Scientist: The target is holo-[acyl-carrier-protein] synthase from Candidatus Pelagibacterales: MRIVGIGVDIIENKRIKNSLKNLKFRKRIYSTKELAQSSLSKNKVGFFSKRFAAKEAFAKALGTGFSGNLNFKDIEIVNDKKGKPYYLKSKKISKIIHKNFNIKKYNCFLSISDEKDYSTAFTIIQSI

The starting antibody Fv, with heavy (HC) and light (LC) chains each numbered sequentially, is: VH: QVQLQQPGTDLVKPGASVKLSCKASGYFIRFYDLHWVKQRPGQGLEWIGNIDLFDGKTNQNEKFKNKATLTVDKSSSTAYMHLSSLTSEDSAVYYCAIDNGYSLYWGQGTTLTVSS VL: DIVMTQSQKFMSTSVGDRVSVTCKASQNVGNYVAWYQQKPGQSPKALIYSASSRASGVPDRFTGSGSGTDFTLTISDVQSEDLTEYFCEQNSKTPLTFGGGTKLEIK

Here is the predicted structure of the unmutated complex.
């Protein structure tokens, strides 16, 4: 087992708040599942800010950013039954990790923290 | 903060073509639409069209369909408007503007003069 | 196309006055109206979006009202720097269309 990538991102919640009025922005950045989950959140700005930071952190952990065919909404954050956020595995993401790191088995770890004005996310990609 | 850089002036002859540029920058700039607007003295503002800075898709005012062609260099977020078959009617200030989802943020404009 | 009409091209006012600039849409545009200020030789700057919301940094003496077809920009306590031109815009449907402008002048 080895760590093949790490990424961290911090975003000012106000930047997300200002852009959330734009439906095109929302649909481009967030998946249909994430948009649906947002209806359950009491703090929509925080919900979207944390996920934006998590997507950026993931792209940084890849070392490529959002280049080629990787889009923000391809990186989905979901919650388990206890409310813990994690990255949803998908065939597209697995292909990108395999192409980038030459690995088939991997774990992606996510940690999110926030304050009134900021959200941050930390990502580890580990080969198995 | 959004920033838009347009050349200040351009002088061209009737019948020629010109390519006007607008370099856009900002944290979320690649996710927005960029609009082009024409302003002649005393004639107000006319919307020419827009281009999605992310995927290059355009919407154009039918009035300008055969006059203007909108393109973008996605890597630099530089939008271009090609104006063809120029006449004195094309002499105007041409603005680019970023649509942030609720209003337009305008560049300084390029003054195009079509003179024989 | 949706026609935006500003029936008064010029309006006379004095510093300290209250003035209202009107804009009428040829069809229902909901609240999808913005107001812009343009000083001579400058590009337009947003004042109001969504008919009544002030853009960032805009003094509270600027207020917008209306919905559907009839819209108003009101300037309370007019300042000398407010004696310039104002445009409405609808952004409900393409093509985006603008009013013809209203110039505020000193009385």
């Amino acid at each position: 087992m080895r760590i093949v990538g790490i990424g961290v991102d911090i975003i000012e919640n106000k930047r997300i708040k200002n852009s959330l009025k734009n439906l095109k922005f929302r649909k481009r950045i967030y998946s249909t599942k994430e948009l649906a989950q947002s209806s359950l959140s009491k703090n929509k700005v925080g919900f979207f800010s944390k996920r934006f930071a998590a997507k950026e952190a993931f792209a940084k952990a890849l070392g490529t950013g959002f280049s080629g065919n990787l889009n923000f909404k391809d990186i989905e954050i979901v919650n388990d039954k206890k409310g813990k956020p994690y990255y949803l595995k998908s065939k597209k993401i697995s292909k990108i990790i395999h192409k980038n790191f030459n690995i088939k088995k991997y774990n992606c770890f996510l940690s999110i923290s926030d304050e009134k004005d900021y959200s941050t996310a930390f990502t580890i990609i580990q080969s198995i | 903060q959004v920033q838009l850089q347009q050349p200040g002036t351009d002088l061209v002859k009737p019948g020629a073509s010109v390519k006007l540029s607008c370099k856009a920058s900002g944290y979320f700039i690649r996710f927005y639409d960029l609009h082009w607007v024409k302003q002649r003295p005393g004639q107000g503002l006319e919307w020419i069209g827009n281009i999605d800075l992310f995927d290059g898709k355009t919407n154009q005012n039918e009035k300008f369909k055969n006059k203007a062609t909108l393109t973008v260099d996605k890597s630099s977020s530089t939008a271009y408007m090609h104006l063809s078959s120029l006449t004195s009617e094309d002499s105007a200030v041409y603005y680019c503007a970023i649509d942030n989802g609720y209003s337009l943020y305008w560049g300084q404009g390029t003054t195009l003069t079509v003179s024989s | 196309d949706i026609v935006m009409t500003q029936s008064q091209k010029f309006m006379s006012t004095s510093v300290g006055d209250r003035v209202s600039v009107t804009c009428k849409a040829s069809q229902n545009v909901g609240n999808y109206v913005a107001w812009y200020q343009q000083k001579p030789g400058q590009s337009p700057k947003a004042l109001i979006y969504s008919a009544s919301s002030r853009a960032s940094g805009v003094p509270d003496r600027f207020t917008g009202s209306g919905s559907g077809t009839d819209f108003t920009l009101t300037i309370s306590d007019v300042q000398s720097e407010d004696l310039t031109e104002y445009f409405c815009e609808q952004n409900s449907k393409t093509p985006l269309t603008f009013g013809g402008g209203t110039k505020l002048e000193i009385k």

Colleague: All the structures and outcomes here are predicted by a model, and none is measured.

Scientist: What happens with HC Arg30 to His plus HC Gly101 to Lys? Arg30 only grazes target Arg28 and Phe72, and Gly101 grazes target Asn22.

Colleague: The calculation strongly disfavors it and finds no reliable pose. Such faint original contacts don't explain why.

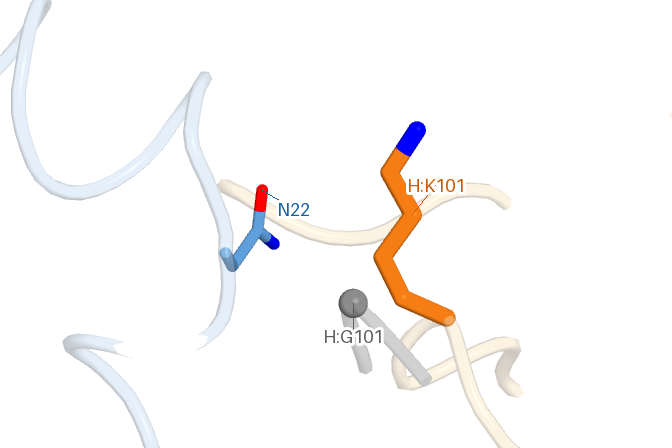
HC Gly101 to Lys beside target Asn22, with the old side chain gray, the new one orange and target residues blue. The close-ups each come from a single predicted structure, whose polar contacts are dashed; a bond that most other predictions lack is treated as absent in the text.

Scientist: And HC Phe31 to Leu with HC Tyr32 to His? Phe31 rests against target Phe25, Arg28, Ile29 and Phe72, while Tyr32 hydrogen-bonds to target Ser19.

Colleague: By the model, it is much less likely to bind, and its placement is uncertain. Both side chains shrink, so either may fall short of its partners.

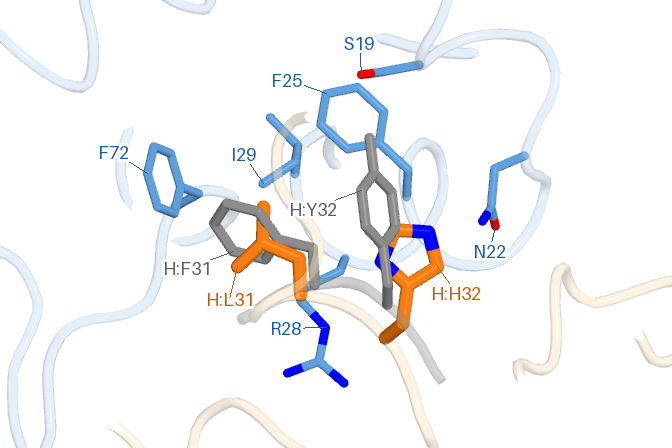
HC Phe31 to Leu and Tyr32 to His, with target Ser19, Phe25, Arg28, Ile29 and Phe72.

Scientist: What about HC Phe28 to Leu with HC Asn100 to Thr? Phe28 lies against target Arg15, Ile16, Ser19, Phe25 and Phe52; Asn100 brushes target Asn18 and Asn22.

Colleague: That variant is disfavored by the calculation, with no dependable pose. The two effects can't be separated here.

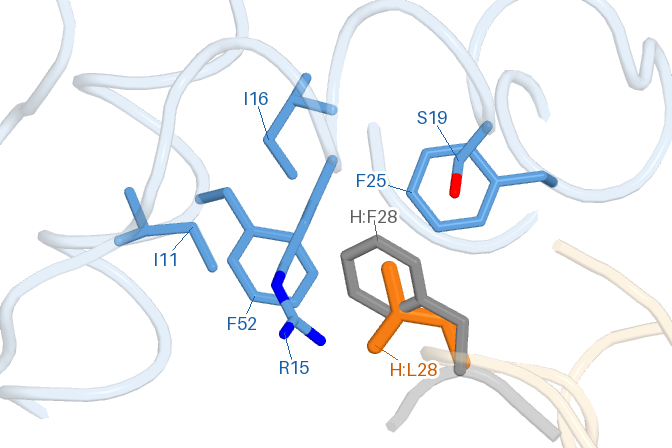
HC Phe28 to Leu among target Arg15, Ile16, Ser19, Phe25 and Phe52.

Scientist: Suppose HC Phe31 to Tyr, in its largely nonpolar patch, accompanies HC Tyr102 to Phe. Tyr102 leans on target Lys21.

Colleague: Binding becomes far less likely by the model, which can't place the antibody reliably. Burying a hydroxyl at 31 could be costly, though the one lost at 102 may matter too.

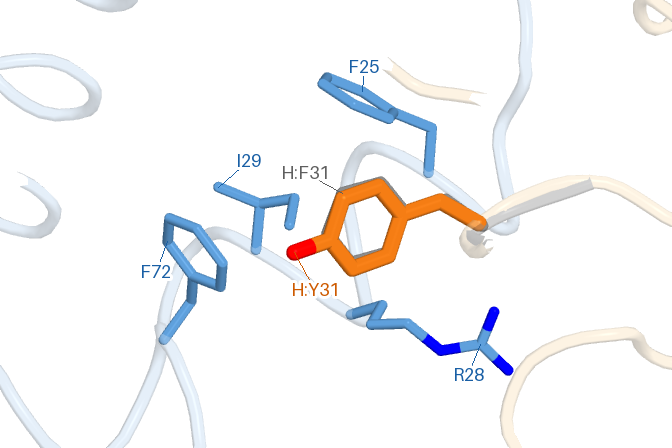
HC Phe31 to Tyr, with target Phe25, Arg28, Ile29 and Phe72.

Scientist: How about HC Phe31 to Ile, in that same patch, with HC Asp55 to Tyr? Asp55 forms a salt bridge with target Arg28.

Colleague: It is heavily disfavored by the calculation, and no clear pose emerges. Losing the flat ring, the charge pair or both could be responsible.

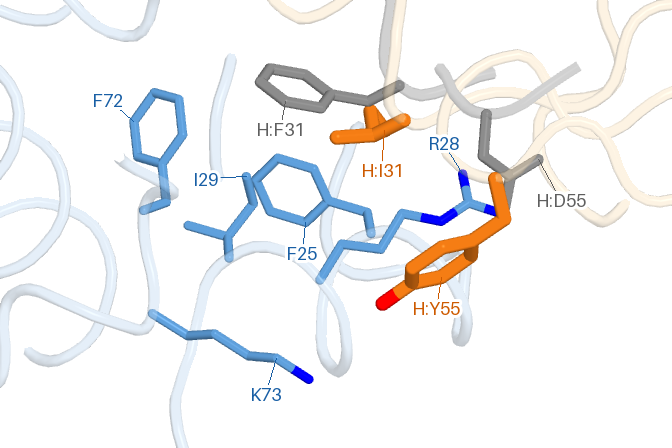
HC Phe31 to Ile and Asp55 to Tyr, with target Phe25, Arg28, Ile29 and Phe72.

Scientist: What does HC Phe28 to Leu do alone, where the ring meets target Phe25, Phe52 and their neighbors?

Colleague: The model makes it much less likely to bind, with no trustworthy placement. In the starting context, leucine may fill that space too loosely.

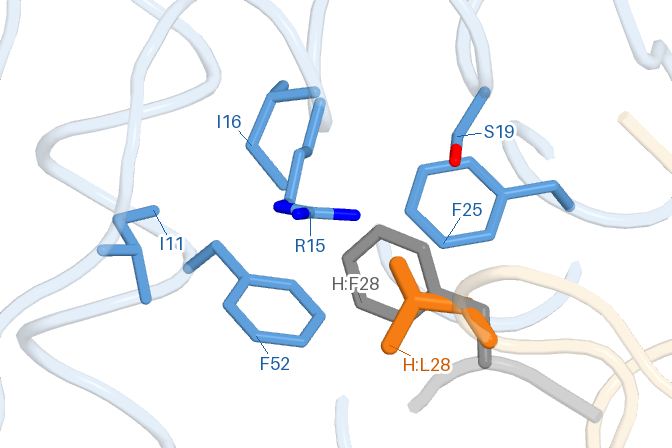
HC Phe28 to Leu, with target Ile11, Arg15, Ile16, Ser19, Phe25 and Phe52.

Scientist: Take HC Tyr32 to Thr with HC Gly101 to Tyr. The old residues bond to target Ser19 and skim target Asn22, respectively.

Colleague: The calculation disfavors this sharply and leaves the pose unresolved. Threonine is probably too short to reach Ser19, and a ring at 101 might crowd the loop.

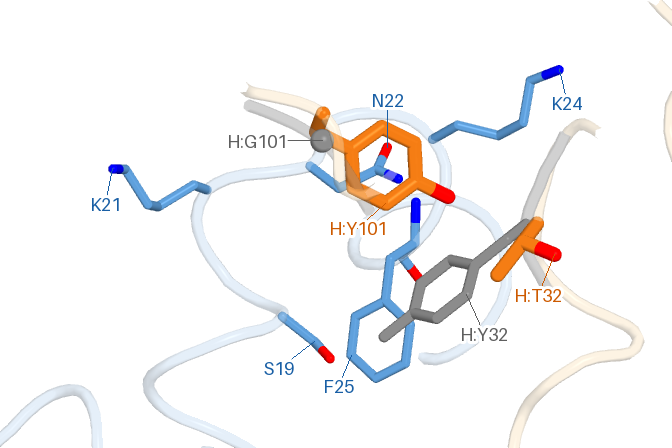
HC Gly101 to Tyr and Tyr32 to Thr, laid onto the earlier design's pose, with target Ser19, Lys21, Asn22 and Phe25.

Scientist: And HC Phe54 to Tyr with HC Gly101 to Pro? Phe54 sits against target Arg28, and Gly101 is just within reach of target Asn22.

Colleague: It is less likely to bind, by the model, and lacks a convincing pose. Proline may restrict the CDR-H3 backbone, but the added hydroxyl could also contribute.

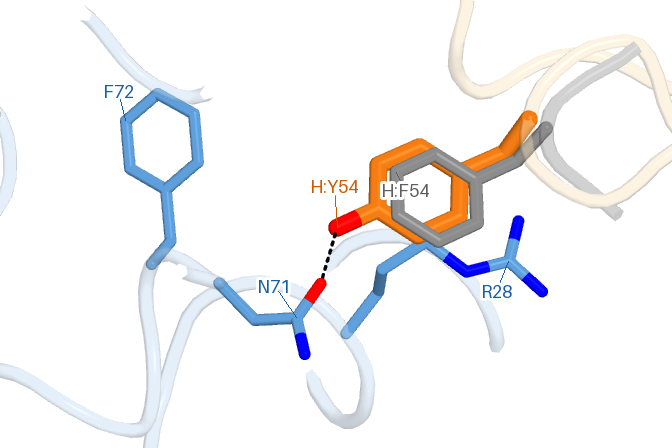
HC Phe54 to Tyr near target Arg28, Asn71 and Phe72.

Scientist: What if HC Phe28 to Leu, beside target Phe25 and Phe52, comes with HC Tyr102 to Ile, beside target Lys21?

Colleague: This pair is disfavored by the calculation, again without a settled pose. Two rings disappear, which plausibly weakens packing. The starting design remains the current lead.

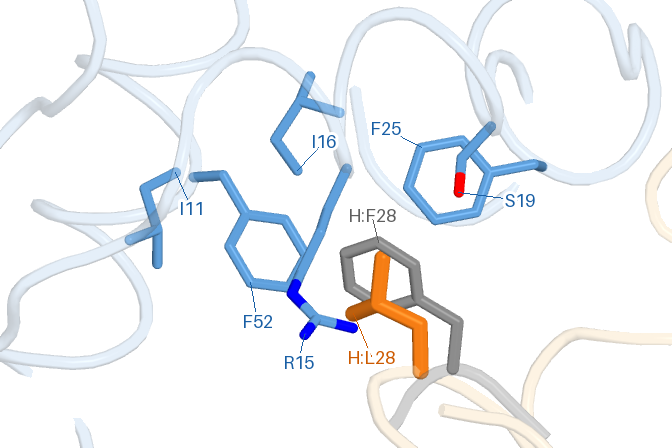
HC Phe28 to Leu, with target Arg15, Ile16, Ser19, Phe25 and Phe52.

Scientist: How does HC Phe54 to Trp fare, where the old ring lies on target Arg28?

Colleague: The calculation favors it, and it becomes the current lead. Trp54 keeps Arg28 and also reaches target Phe66 and Phe72, so its broader ring probably covers more nonpolar surface. HC Arg30 gains a salt bridge with target Glu56, while HC Phe31 gains packing with target Phe52 and loses it with Arg28.

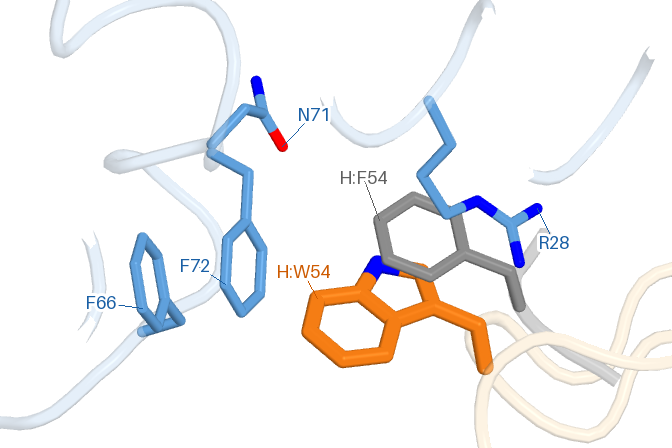
HC Phe54 to Trp, with target Arg28, Phe66, Asn71 and Phe72.

Scientist: With Trp54 kept, what about HC Tyr27 to Asp plus HC Phe31 to Leu? Tyr27 touches target Ile11 and Arg15. Phe31 contacts target Phe25, Ile29, Phe52 and Phe72, with a backbone hydrogen bond to target Arg28.

Colleague: By the model, binding is far less likely, and the placement is unreliable. Removing two CDR-H1 rings may strip away too much packing.

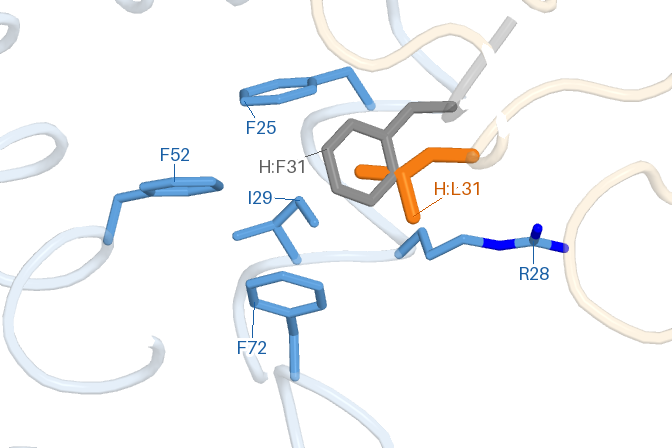
HC Phe31 to Leu, with target Phe25, Arg28, Ile29, Phe52 and Phe72.

Scientist: Consider HC Phe28 to Leu with HC Ile29 to Val. Phe28 now touches target Ile11, Arg15, Ile16, Ser19, Phe25 and Phe52; Ile29 has no lasting target contact.

Colleague: This variant is favored by the calculation, so both mutations join Trp54 in the current lead. Leu28 holds Arg15, Phe25 and Phe52, and Val29 makes no stable contact either. Fewer contacts don't explain a gain. Since leucine was disfavored before, Val29, Trp54 or both may help accommodate it.

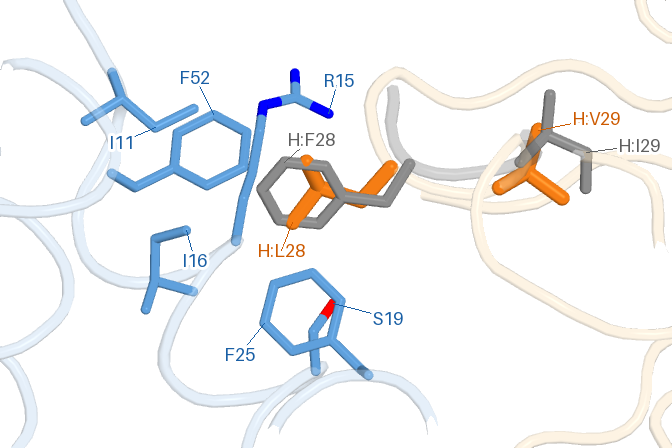
HC Phe28 to Leu and Ile29 to Val, with target Arg15, Ile16, Ser19, Phe25 and Phe52.

Scientist: What comes of HC Asp55 to Pro with HC Asn100 to Gly? Asp55 pairs with target Arg28, and Asn100 has a backbone hydrogen bond to target Asn22.

Colleague: It is much less likely to bind, by the model, with no credible pose. Stiffening one loop and loosening another might disturb their shapes, and a charge pair goes too.

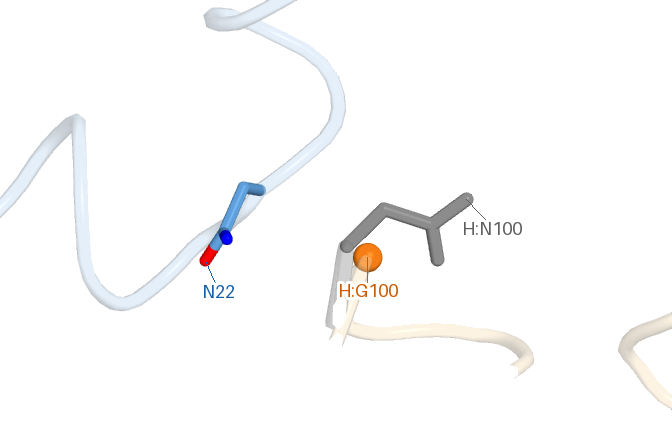
HC Asn100 to Gly, laid onto the earlier design's pose, beside target Asn22.

Scientist: And HC Tyr32 to Phe with HC Gly101 to Gln? Tyr32 bonds to target Ser19 and rests on target Phe25; Gly101 hardly meets target Asn22.

Colleague: The calculation disfavors it. Phe32 lies against Ser19, Asn22 and Phe25, while Gln101 touches Asn22 and target Leu23, bonding to the latter's backbone. But the hydrogen bonds from Tyr32 to Ser19 and from HC Asn100 to Asn22 vanish, which may outweigh those gains.

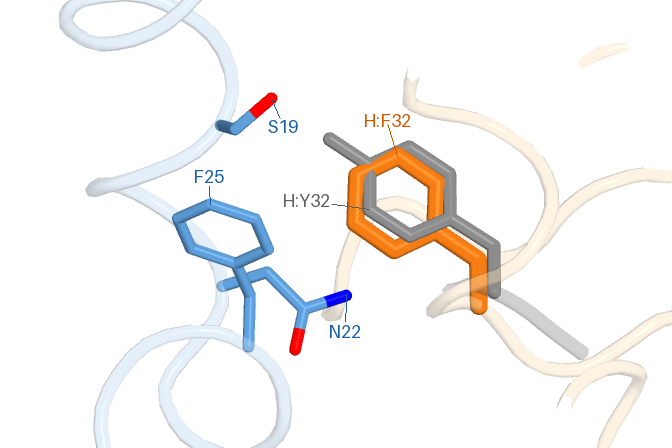
HC Tyr32 to Phe, with target Ser19, Asn22 and Phe25.

Scientist: What about HC Gly101 to Glu alone, at that faint contact with target Asn22?

Colleague: It is strongly disfavored by the calculation, and the pose is uncertain. Perhaps the loop, as it stands, needs glycine's flexibility or small size.

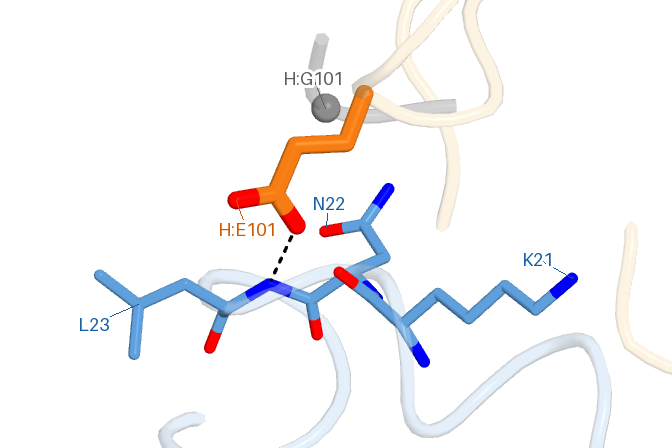
HC Gly101 to Glu near target Lys21, Asn22 and Leu23.

Scientist: And HC Asn100 to Met together with HC Gly101 to Glu? Asn100 has its backbone bond to target Asn22, which Gly101 only brushes.

Colleague: By the model, this is more likely to bind, and it becomes the current lead. Both new residues nestle against target Lys21, and Glu101 bonds to it backbone to backbone. HC Asp99 takes over a backbone bond to Asn22, and HC Leu28 and Tyr32 gain packing with target Ser19. HC Asp55 loses its salt bridge, and HC Tyr102 leaves Lys21. Met100 may let the loop rearrange to accept glutamate, though methionine alone is untested.

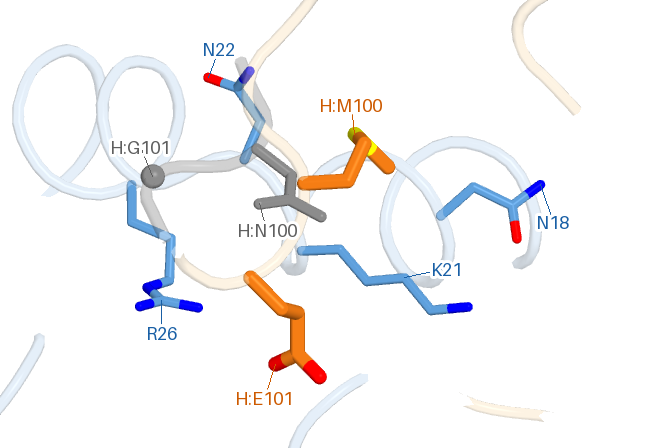
HC Asn100 to Met and Gly101 to Glu, with the old binder laid onto the new pose, near target Asn18, Lys21, Asn22 and Arg26.

Scientist: Which design comes out best overall?

Colleague: That one, carrying HC Leu28, Val29, Trp54, Met100 and Glu101 with LC unchanged. The calculation favors it far above the start and is confident of its interface: VH: QVQLQQPGTDLVKPGASVKLSCKASGYLVRFYDLHWVKQRPGQGLEWIGNIDLWDGKTNQNEKFKNKATLTVDKSSSTAYMHLSSLTSEDSAVYYCAIDMEYSLYWGQGTTLTVSS VL: DIVMTQSQKFMSTSVGDRVSVTCKASQNVGNYVAWYQQKPGQSPKALIYSASSRASGVPDRFTGSGSGTDFTLTISDVQSEDLTEYFCEQNSKTPLTFGGGTKLEIK

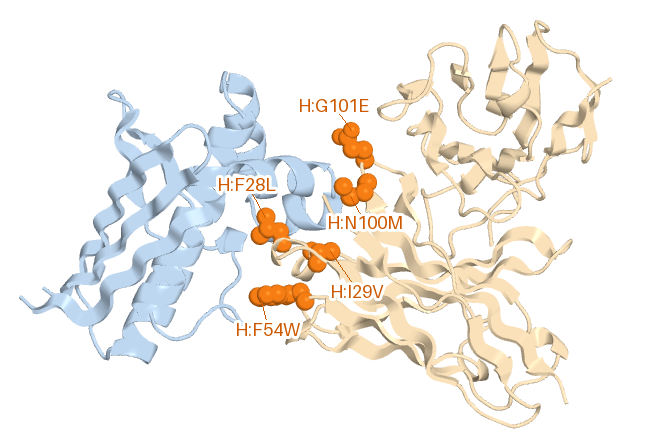
The whole final complex, with the target pale blue, the binder pale orange and side chains that differ from the start as orange spheres.

Scientist: So what does this target want from a binder?

Colleague: The predictions favor nonpolar packing around target Phe25, Phe52 and Phe72. That means phenylalanine at HC 31, a hydrophobic residue at HC 28, and tryptophan at HC 54 reaching target Phe66. Polar contacts surround this core: HC Tyr32 bonds to target Ser19, HC Tyr27 and Arg30 engage target Glu56, HC Asp33 and Asp52 pair with target Lys24, and Asp52 also meets target Arg28. In CDR-H3, they favor Met100 and Glu101 together against target Lys21, with Tyr102 on target Leu23.

They argue against replacing HC Phe31 or Tyr32, although those changes always came with another mutation. Avoid carrying over Leu28 or Glu101 alone, since each is favored only alongside other changes.